The binder covers a patch of a bacterial thioredoxin domain-containing protein made up of a tryptophan- and cysteine-bearing loop, the start of the helix after it, and neighbouring loops with a second stretch of helix. The binder is an antibody Fv, numbered sequentially along each chain. Nothing here has been made or tested: all structures and effects on binding are predicted.

Target: MKIIKIGAKWCPGCIVMKPRWKEIEEKDTALKTVYYDFDENKKEIQEYVKKGSNLPVFIFIGEDGKELERLQGEVTAEILLGLIKKYKNK

Starting binder: VH: EVQLVESGGGLVQPGGSLRLSCAASGFTLRVYTMHWVRQSPGKGLEWVARILVVKDYKRYADSVKGRFTISADTSKNTAYLQMNSLRAEDTAIYYCSRDYSKSDFAMGYWGQGTLVTVSS VL: DIQMTQSPILLSASVGDRVTITCRASQDIYLGVAWYQQRTNGSPRLLIYSDSNLQSGVPSRFSGSRSGTDFTLTISSLQPEDIADYYCQQSTSKSVTFGAGTKVEIK

Structure prediction before any mutation:
Amino acid sequence: MKIIKIGAKWCPGCIVMKPRWKEIEEKDTALKTVYYDFDENKKEIQEYVKKGSNLPVFIFIGEDGKELERLQGEVTAEILLGLIKKYKNK
Amino acid sequence: EVQLVESGGGLVQPGGSLRLSCAASGFTLRVYTMHWVRQSPGKGLEWVARILVVKDYKRYADSVKGRFTISADTSKNTAYLQMNSLRAEDTAIYYCSRDYSKSDFAMGYWGQGTLVTVSS
Amino acid sequence: DIQMTQSPILLSASVGDRVTITCRASQDIYLGVAWYQQRTNGSPRLLIYSDSNLQSGVPSRFSGSRSGTDFTLTISSLQPEDIADYYCQQSTSKSVTFGAGTKVEIK
């Protein structure tokens, strides 16, 4: 399972989520996460971000490349950890 | 409860200056985007400026760039709009607003506005 | 900057009518559009965010949608308390743009 994180420098929710992800990733060094900037990574944004979305966006992708689940905006660390556990070997 | 209260509006001559304040309560400014939006008499809404407070990331409408400065003081939980070189077309009610908790790109909370009149 | 061309400027309808307000963007908009209501002598109030999501406390007769660069606010059954001005709004990393507004009144 891989997690795509999408944010922007001008995005308040992205600022809130940065320390939450930092703590999660430090405790789970095997977790695969990738970050794309909404303004700087336009090709990846077109591929992963649906029109009308809010930021940040978090996309859980299975080992088969299929999207498992998607979140938008601020989410608690509890929610993120629950989804990481749910999708750990998918 | 989130509240925003604007102050500092008034009558000023062209070329003059005013500073508007937006006192916030029910939240702390640090991780929010604060906006100023104005509305001329009988007209629509016009975005003026925004600041992502913690990063001091500021953006301005082209109509005010170089004349207006948005800022925030987290110790007073207050945002400001410094308006210099005022013109007649700057006459408007000035609202402050904060982003919406479920969408950073919508303005979920608005003050009551403060009137700025620029007249000879 | 992206322009938001809002129509109609004035909408006159009867109670119970289905009314539709449209904003057209001058180019593709990737992030969500918001809609606001402003009653006489009042501050703007958020109705819709992210194209189609209702703000808490907004009646379900309000809905929003996107089709390409066209964005629509619909009131399924107009009520007397819906007399107000309505605005669409978009954002980019550089700026924020409102539509010019639609005045809704009862016949």

Binder residues are labelled heavy or light, and unlabelled residues belong to the target. At the outset, the heavy-chain loops lie around W10, P12 and I15, while light CDR-L1 meets F38 and the stretch from I45 to L55. Each trial alters the incumbent, the best design so far, and is compared with it.

## Trial 1: heavy 102 and light 92

Would heavy K102R with light T92D leave binding unaffected? No, predicted binding rises greatly, and both changes enter the incumbent.

In CDR-H3, heavy K102 made a backbone hydrogen bond to N54. The arginine instead lies against P12, V16 and E74, forms a salt bridge with E74 and bonds backbone to backbone with G13. Nearby, heavy S103 gains a hydrogen bond to the L55 backbone and heavy F105 reaches C11, though heavy D104 leaves P12. Light 92 goes from grazing W10 to no lasting contact. Arginine's reach and charge seem the likelier cause, but neither change is tried alone.

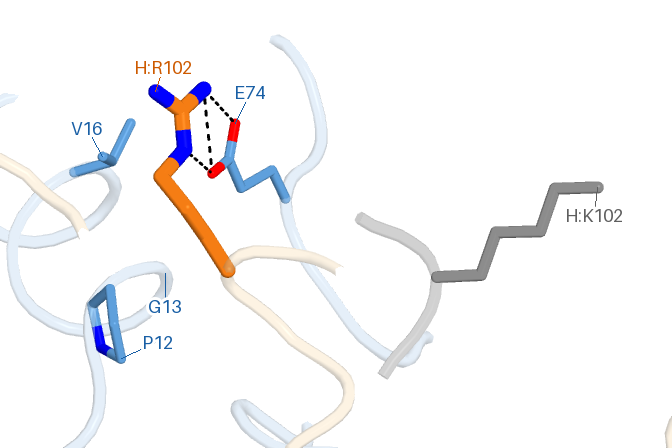
Heavy K102R near P12, G13, V16 and E74, with the old binder overlaid on the new pose and the old side chain gray, the new orange and the target blue. In every panel, a dashed line is a polar contact in that particular model; the text goes by what most predictions agree on, which may be fewer bonds.

## Trial 2: heavy 103 and light 30

Does heavy S103Q with light Y30V outperform the incumbent? No, their predicted binding is alike, so the incumbent stays.

Heavy Q103 keeps the backbone-to-backbone bond with L55 and trades serine's additional bond there for contact with G73. Light V30 keeps tyrosine's contacts with F38, V49 and G52 but gives up Q46, K51 and S53. Either both changes are tolerated or one offsets the other.

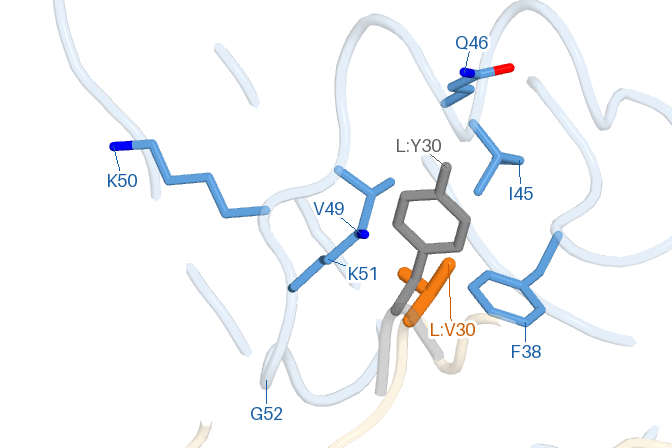
Light Y30V beside F38, I45, Q46 and V49 to G52.

## Trial 3: light 32

Is light G32F expected to enhance or reduce affinity? It is expected to reduce it sharply.

Light G32, in CDR-L1, only brushes G52 and S53, yet with phenylalanine the binder has no reliable placement. Glycine may be what lets the two loops approach so closely.

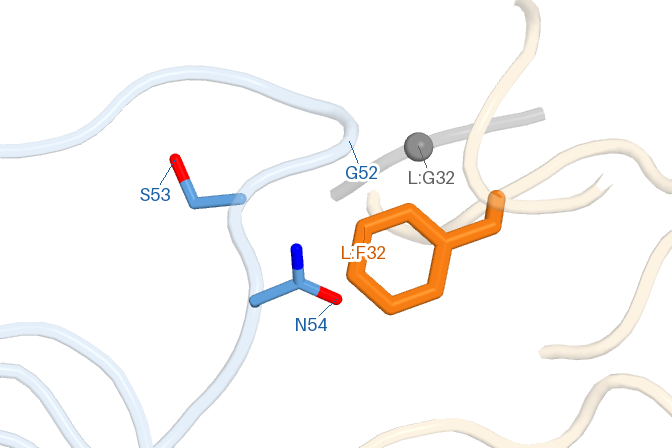
Light G32F beside G52, S53 and N54.

## Trial 4: heavy 102

Would binding be unchanged by heavy R102G? No, it is predicted to fall steeply.

Glycine removes the side chain that covered P12 and V16 and paired with E74, and no dependable pose remains. This suggests that the arginine is an anchor, though added loop flexibility could also contribute.

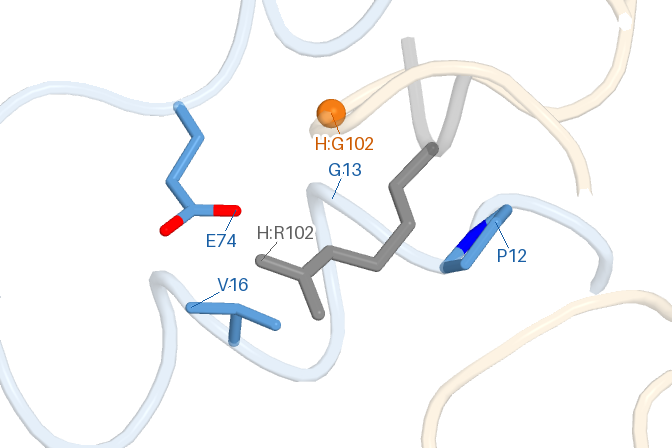
Heavy R102G near P12, G13, V16 and E74.

## Trial 5: heavy 103

Does heavy S103A bind better than the incumbent? No, it is modelled to bind less well.

Serine hydrogen-bonds to the L55 backbone, whereas alanine merely skims N54, L55 and G73. Even the backbone-to-backbone bond goes. Since glutamine kept that bond, a polar side chain may help seat this part of CDR-H3.

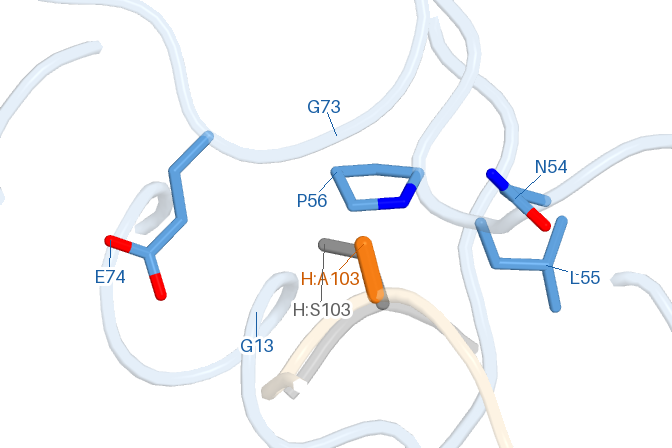
Heavy S103A among G13, N54, L55, P56, G73 and E74.

## Trial 6: heavy 57 and 105

Should heavy Y57S with heavy F105Y raise or lower affinity? The prediction is a large drop.

Heavy 57, in CDR-H2, loses its contact with K9. Heavy Y105 stays on W10 but swaps packing against C11 and L55 for contact with N54 and a hydrogen bond to the L55 backbone. Light L31 also loses L55, and light Y30 loses Q46. The added hydroxyl may disturb a snug nonpolar cluster, but the two changes are not separated.

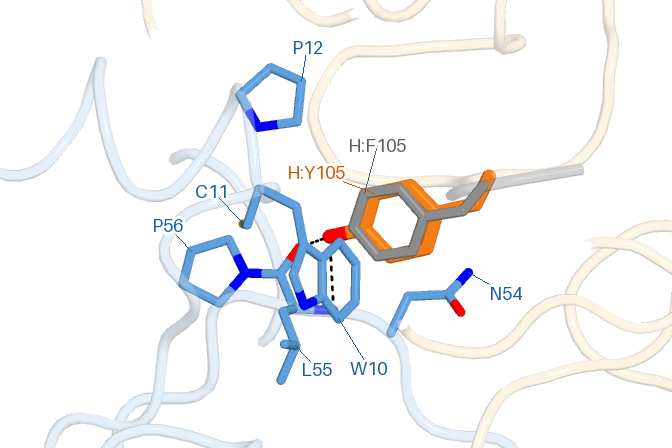
Heavy F105Y beside W10, C11, P12, N54, L55 and P56.

## Trial 7: heavy 102

Is it true that heavy R102I makes no difference? No, computed binding is far weaker.

Isoleucine might suit P12 and V16, but it is short, branched and unable to form the salt bridge with E74. The complex has no trustworthy pose, so nonpolar bulk alone appears insufficient.

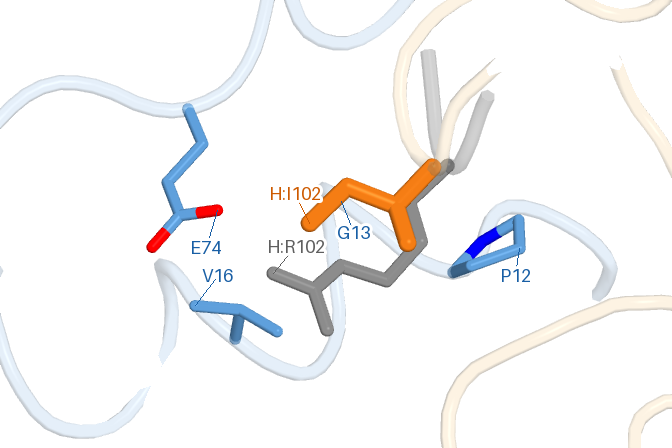
Heavy R102I near P12, G13, V16 and E74.

## Trial 8: heavy 102

Does heavy R102Y beat the incumbent? No, it falls far short in predicted binding.

Tyrosine offers size and a hydrogen-bonding tip, but neither arginine's flexibility nor its charge, and the placement is again uncertain. As the original lysine did not pair with E74 either, the site seems to want arginine's particular reach and shape as well as a positive charge.

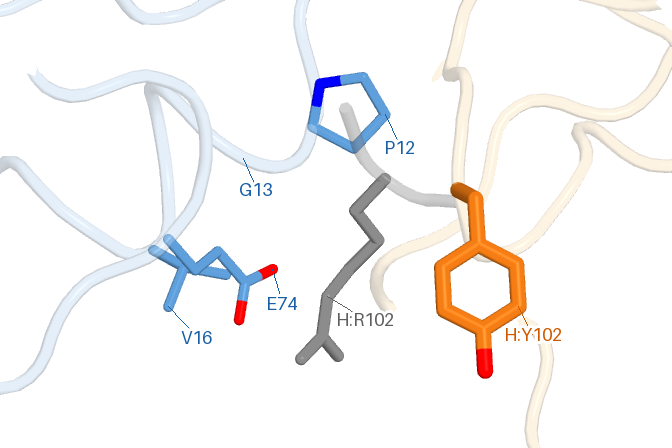
Heavy R102Y overlaid on the earlier design's pose, near P12, G13, V16 and E74.

## Trial 9: heavy 103 and 105

Is heavy S103H with heavy F105L likely to strengthen or weaken binding? It is expected to weaken it.

Heavy H103 touches G73 but no longer bonds to L55. Heavy L105 holds W10 while losing C11 and L55, and light L31 also parts from L55. Either change could be responsible, as both appear to loosen the hold on that leucine.

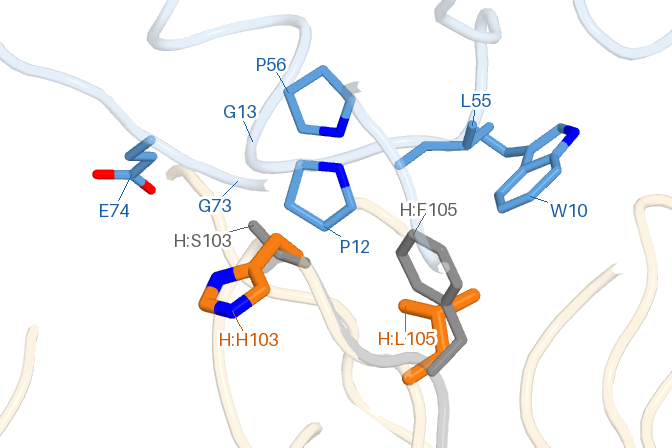
Heavy S103H and F105L among W10, P12, G13, L55, P56, G73 and E74.

## Trial 10: light 32

Would light G32D leave binding as it is? No, the predicted loss is large.

Aspartate is much smaller than phenylalanine and is charged, yet it too leaves the binder without a settled pose. The trouble may be having a side chain at all so near G52 and S53.

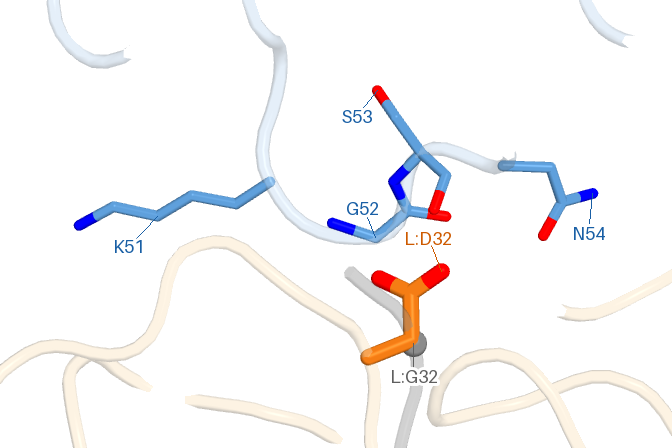
Light G32D overlaid on the earlier design's pose, beside K51 to N54.

## Trial 11: heavy 57 and light 29

Does heavy Y57N with light I29H improve on the incumbent? No, they are predicted to perform about equally, and neither change is kept.

Heavy 57 gives up K9 and only grazes W10, while light 29 barely meets K51 in either form. The K9 contact looks dispensable, which points suspicion in trial 6 toward heavy F105Y without proving it.

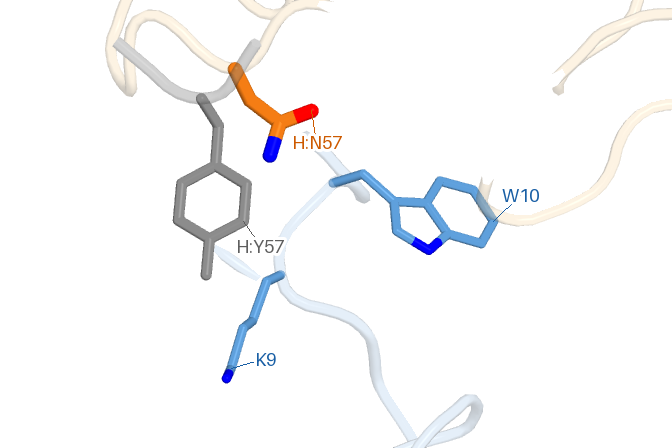
Heavy Y57N near K9 and W10.

## Trial 12: light 30

Is light Y30F expected to help or harm affinity? It is expected to harm it severely.

Phenylalanine keeps F38, V49 and the backbone bond with G52, and gains K50, but loses Q46, K51 and the bond with S53. Valine lost the same contacts in trial 2, alongside heavy S103Q, with no overall penalty. The contacts therefore do not explain this result, and the hydroxyl cannot simply be called essential.

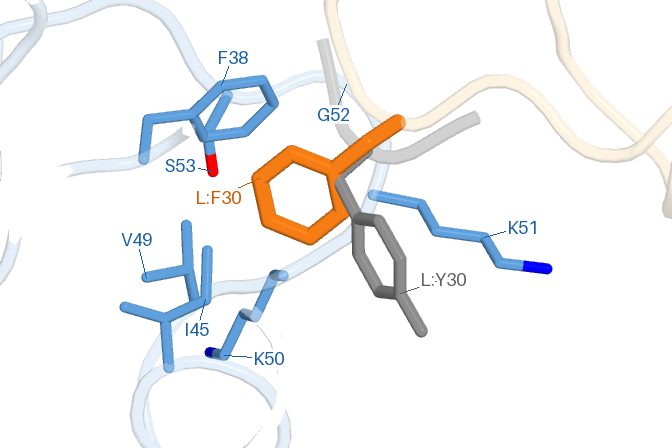
Light Y30F beside F38, I45 and V49 to S53.

## Trial 13: light 91

Would binding be indifferent to light S91Q? No, it is predicted to rise, and this variant becomes the incumbent.

Serine, in CDR-L3, had no stable contact with the target. The longer glutamine rests against W10, joining heavy L52, heavy F105, light L31 and light S93 around the tryptophan. It probably fills spare room beside the ring while remaining comfortable near solvent.

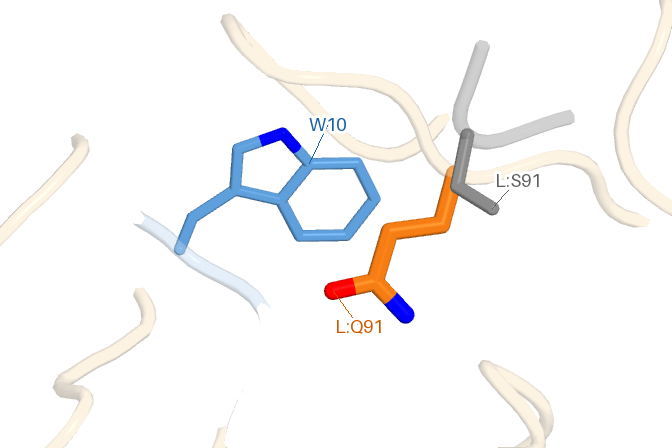
Light S91Q beside W10.

## Trial 14: light 28

Does light D28W outdo the incumbent? No, its modelled binding is weaker.

Aspartate forms a salt bridge with K51, whereas tryptophan only leans on it. Light Y30 also loses K51 and heavy L52 loses I15, although heavy Y57 gains W10. An opposite charge seems to suit this lysine better than a broad ring.

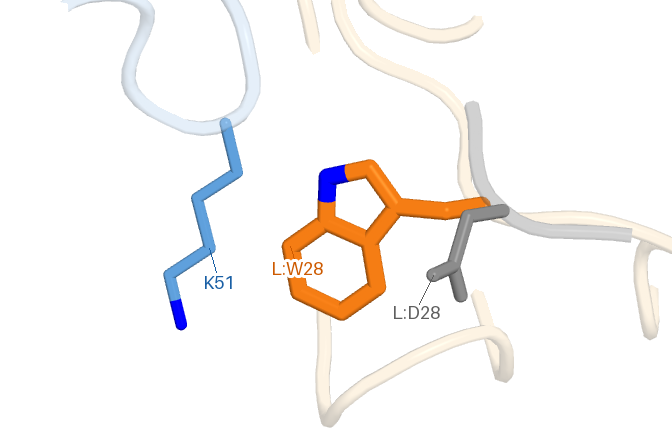
Light D28W beside K51.

## Trial 15: heavy 52 and light 93

Will heavy L52Y with light S93F enhance or reduce affinity? A large reduction is expected.

Heavy L52 fitted against W10, P12 and I15, and light S93 against W10. With aromatic rings at both positions, no convincing pose emerges. Crowding around W10 is plausible, though either change could be the cause.

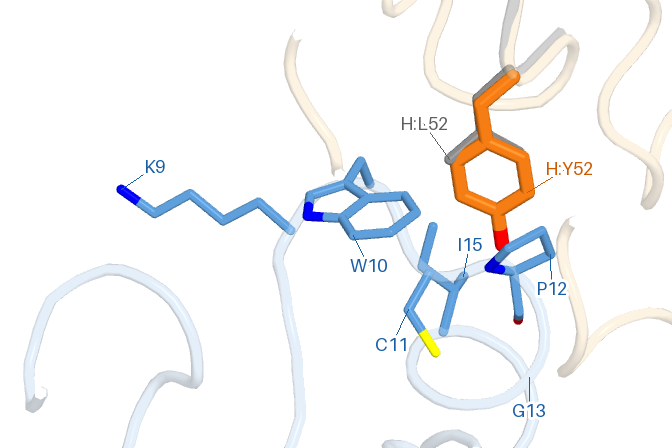
Heavy L52Y overlaid on the earlier design's pose, near K9 to G13 and I15.

## Trial 16: heavy 55 and light 32

Is it true that heavy K55M with light G32H leaves binding untouched? No, predicted binding drops heavily.

Heavy M55 lies on I15 as lysine did. Light H32 replaces glycine's backbone bond to S53 with contact against G52 and N54, including a hydrogen bond to N54. Light L31 gains a backbone bond with G52 and heavy Y57 shifts from K9 to W10, but heavy L52 loses I15 and heavy S103 loses its backbone-to-backbone bond with L55. Given the other results at light 32, histidine is the likelier cause, perhaps by displacing the binder.

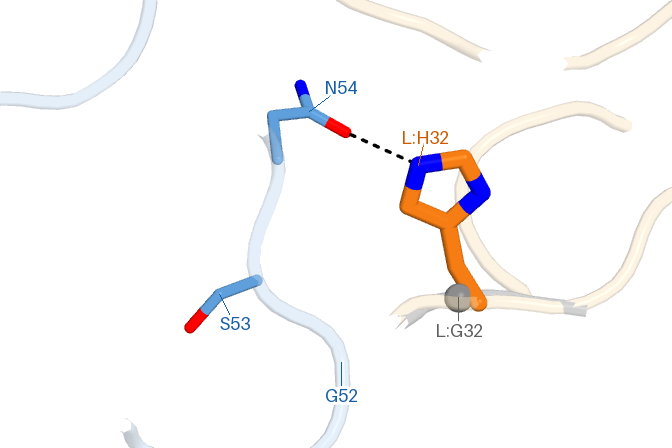
Light G32H beside G52, S53 and N54.

## Trial 17: heavy 50

Does heavy R50I surpass the incumbent? No, it is predicted to bind less well.

Arginine only brushes W10, and isoleucine makes no lasting target contact. Heavy Y57 gains W10, but light Q91 loses it. Heavy R50 may act indirectly, by positioning its neighbours around the tryptophan.

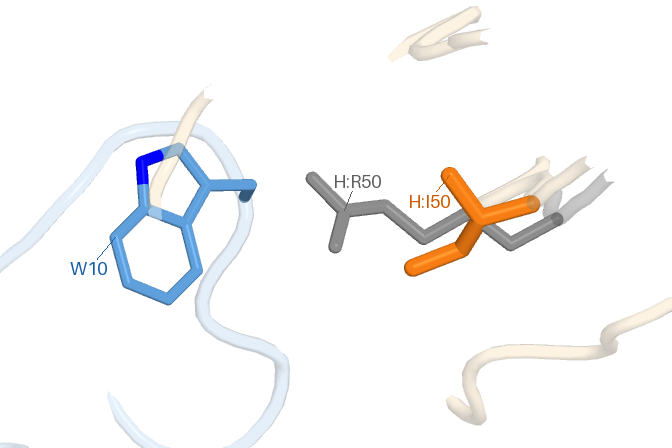
Heavy R50I near W10.

## What this target wants

The best design is that of trial 13. It carries heavy K102R, light T92D and light S91Q, has a confidently modelled interface, and is predicted to bind far better than the start.

Final binder: VH: EVQLVESGGGLVQPGGSLRLSCAASGFTLRVYTMHWVRQSPGKGLEWVARILVVKDYKRYADSVKGRFTISADTSKNTAYLQMNSLRAEDTAIYYCSRDYSRSDFAMGYWGQGTLVTVSS VL: DIQMTQSPILLSASVGDRVTITCRASQDIYLGVAWYQQRTNGSPRLLIYSDSNLQSGVPSRFSGSRSGTDFTLTISSLQPEDIADYYCQQQDSKSVTFGAGTKVEIK

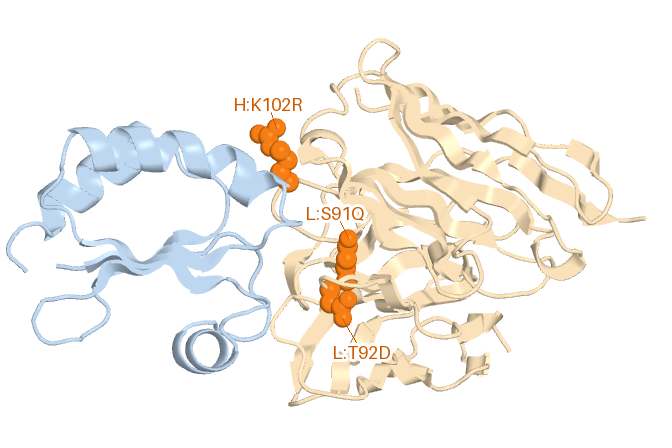
The final complex, with the target pale blue, the binder pale orange and the side chains that differ from the start as orange spheres.

The predictions favor arginine at heavy 102, lying across P12 and V16 to pair with E74, and a residue at heavy 103 that preserves backbone bonding with L55, as serine does. Around W10 they favor glutamine at light 91 and arginine at heavy 50. Phenylalanine at heavy 105 and leucine at heavy 52 supply nonpolar packing there, although their replacements appear only in paired changes.

Along the K51 to L55 loop, they favor aspartate at light 28 for the salt bridge and glycine at light 32 for a close backbone approach. Tyrosine is the safest choice at light 30, while heavy 57 and light 29 look more permissive.

The predictions argue against a side chain at light 32, phenylalanine at light 30, uncharged replacements at heavy 102, aromatic rings at heavy 52 and light 93 together, and changes that loosen the hold on L55.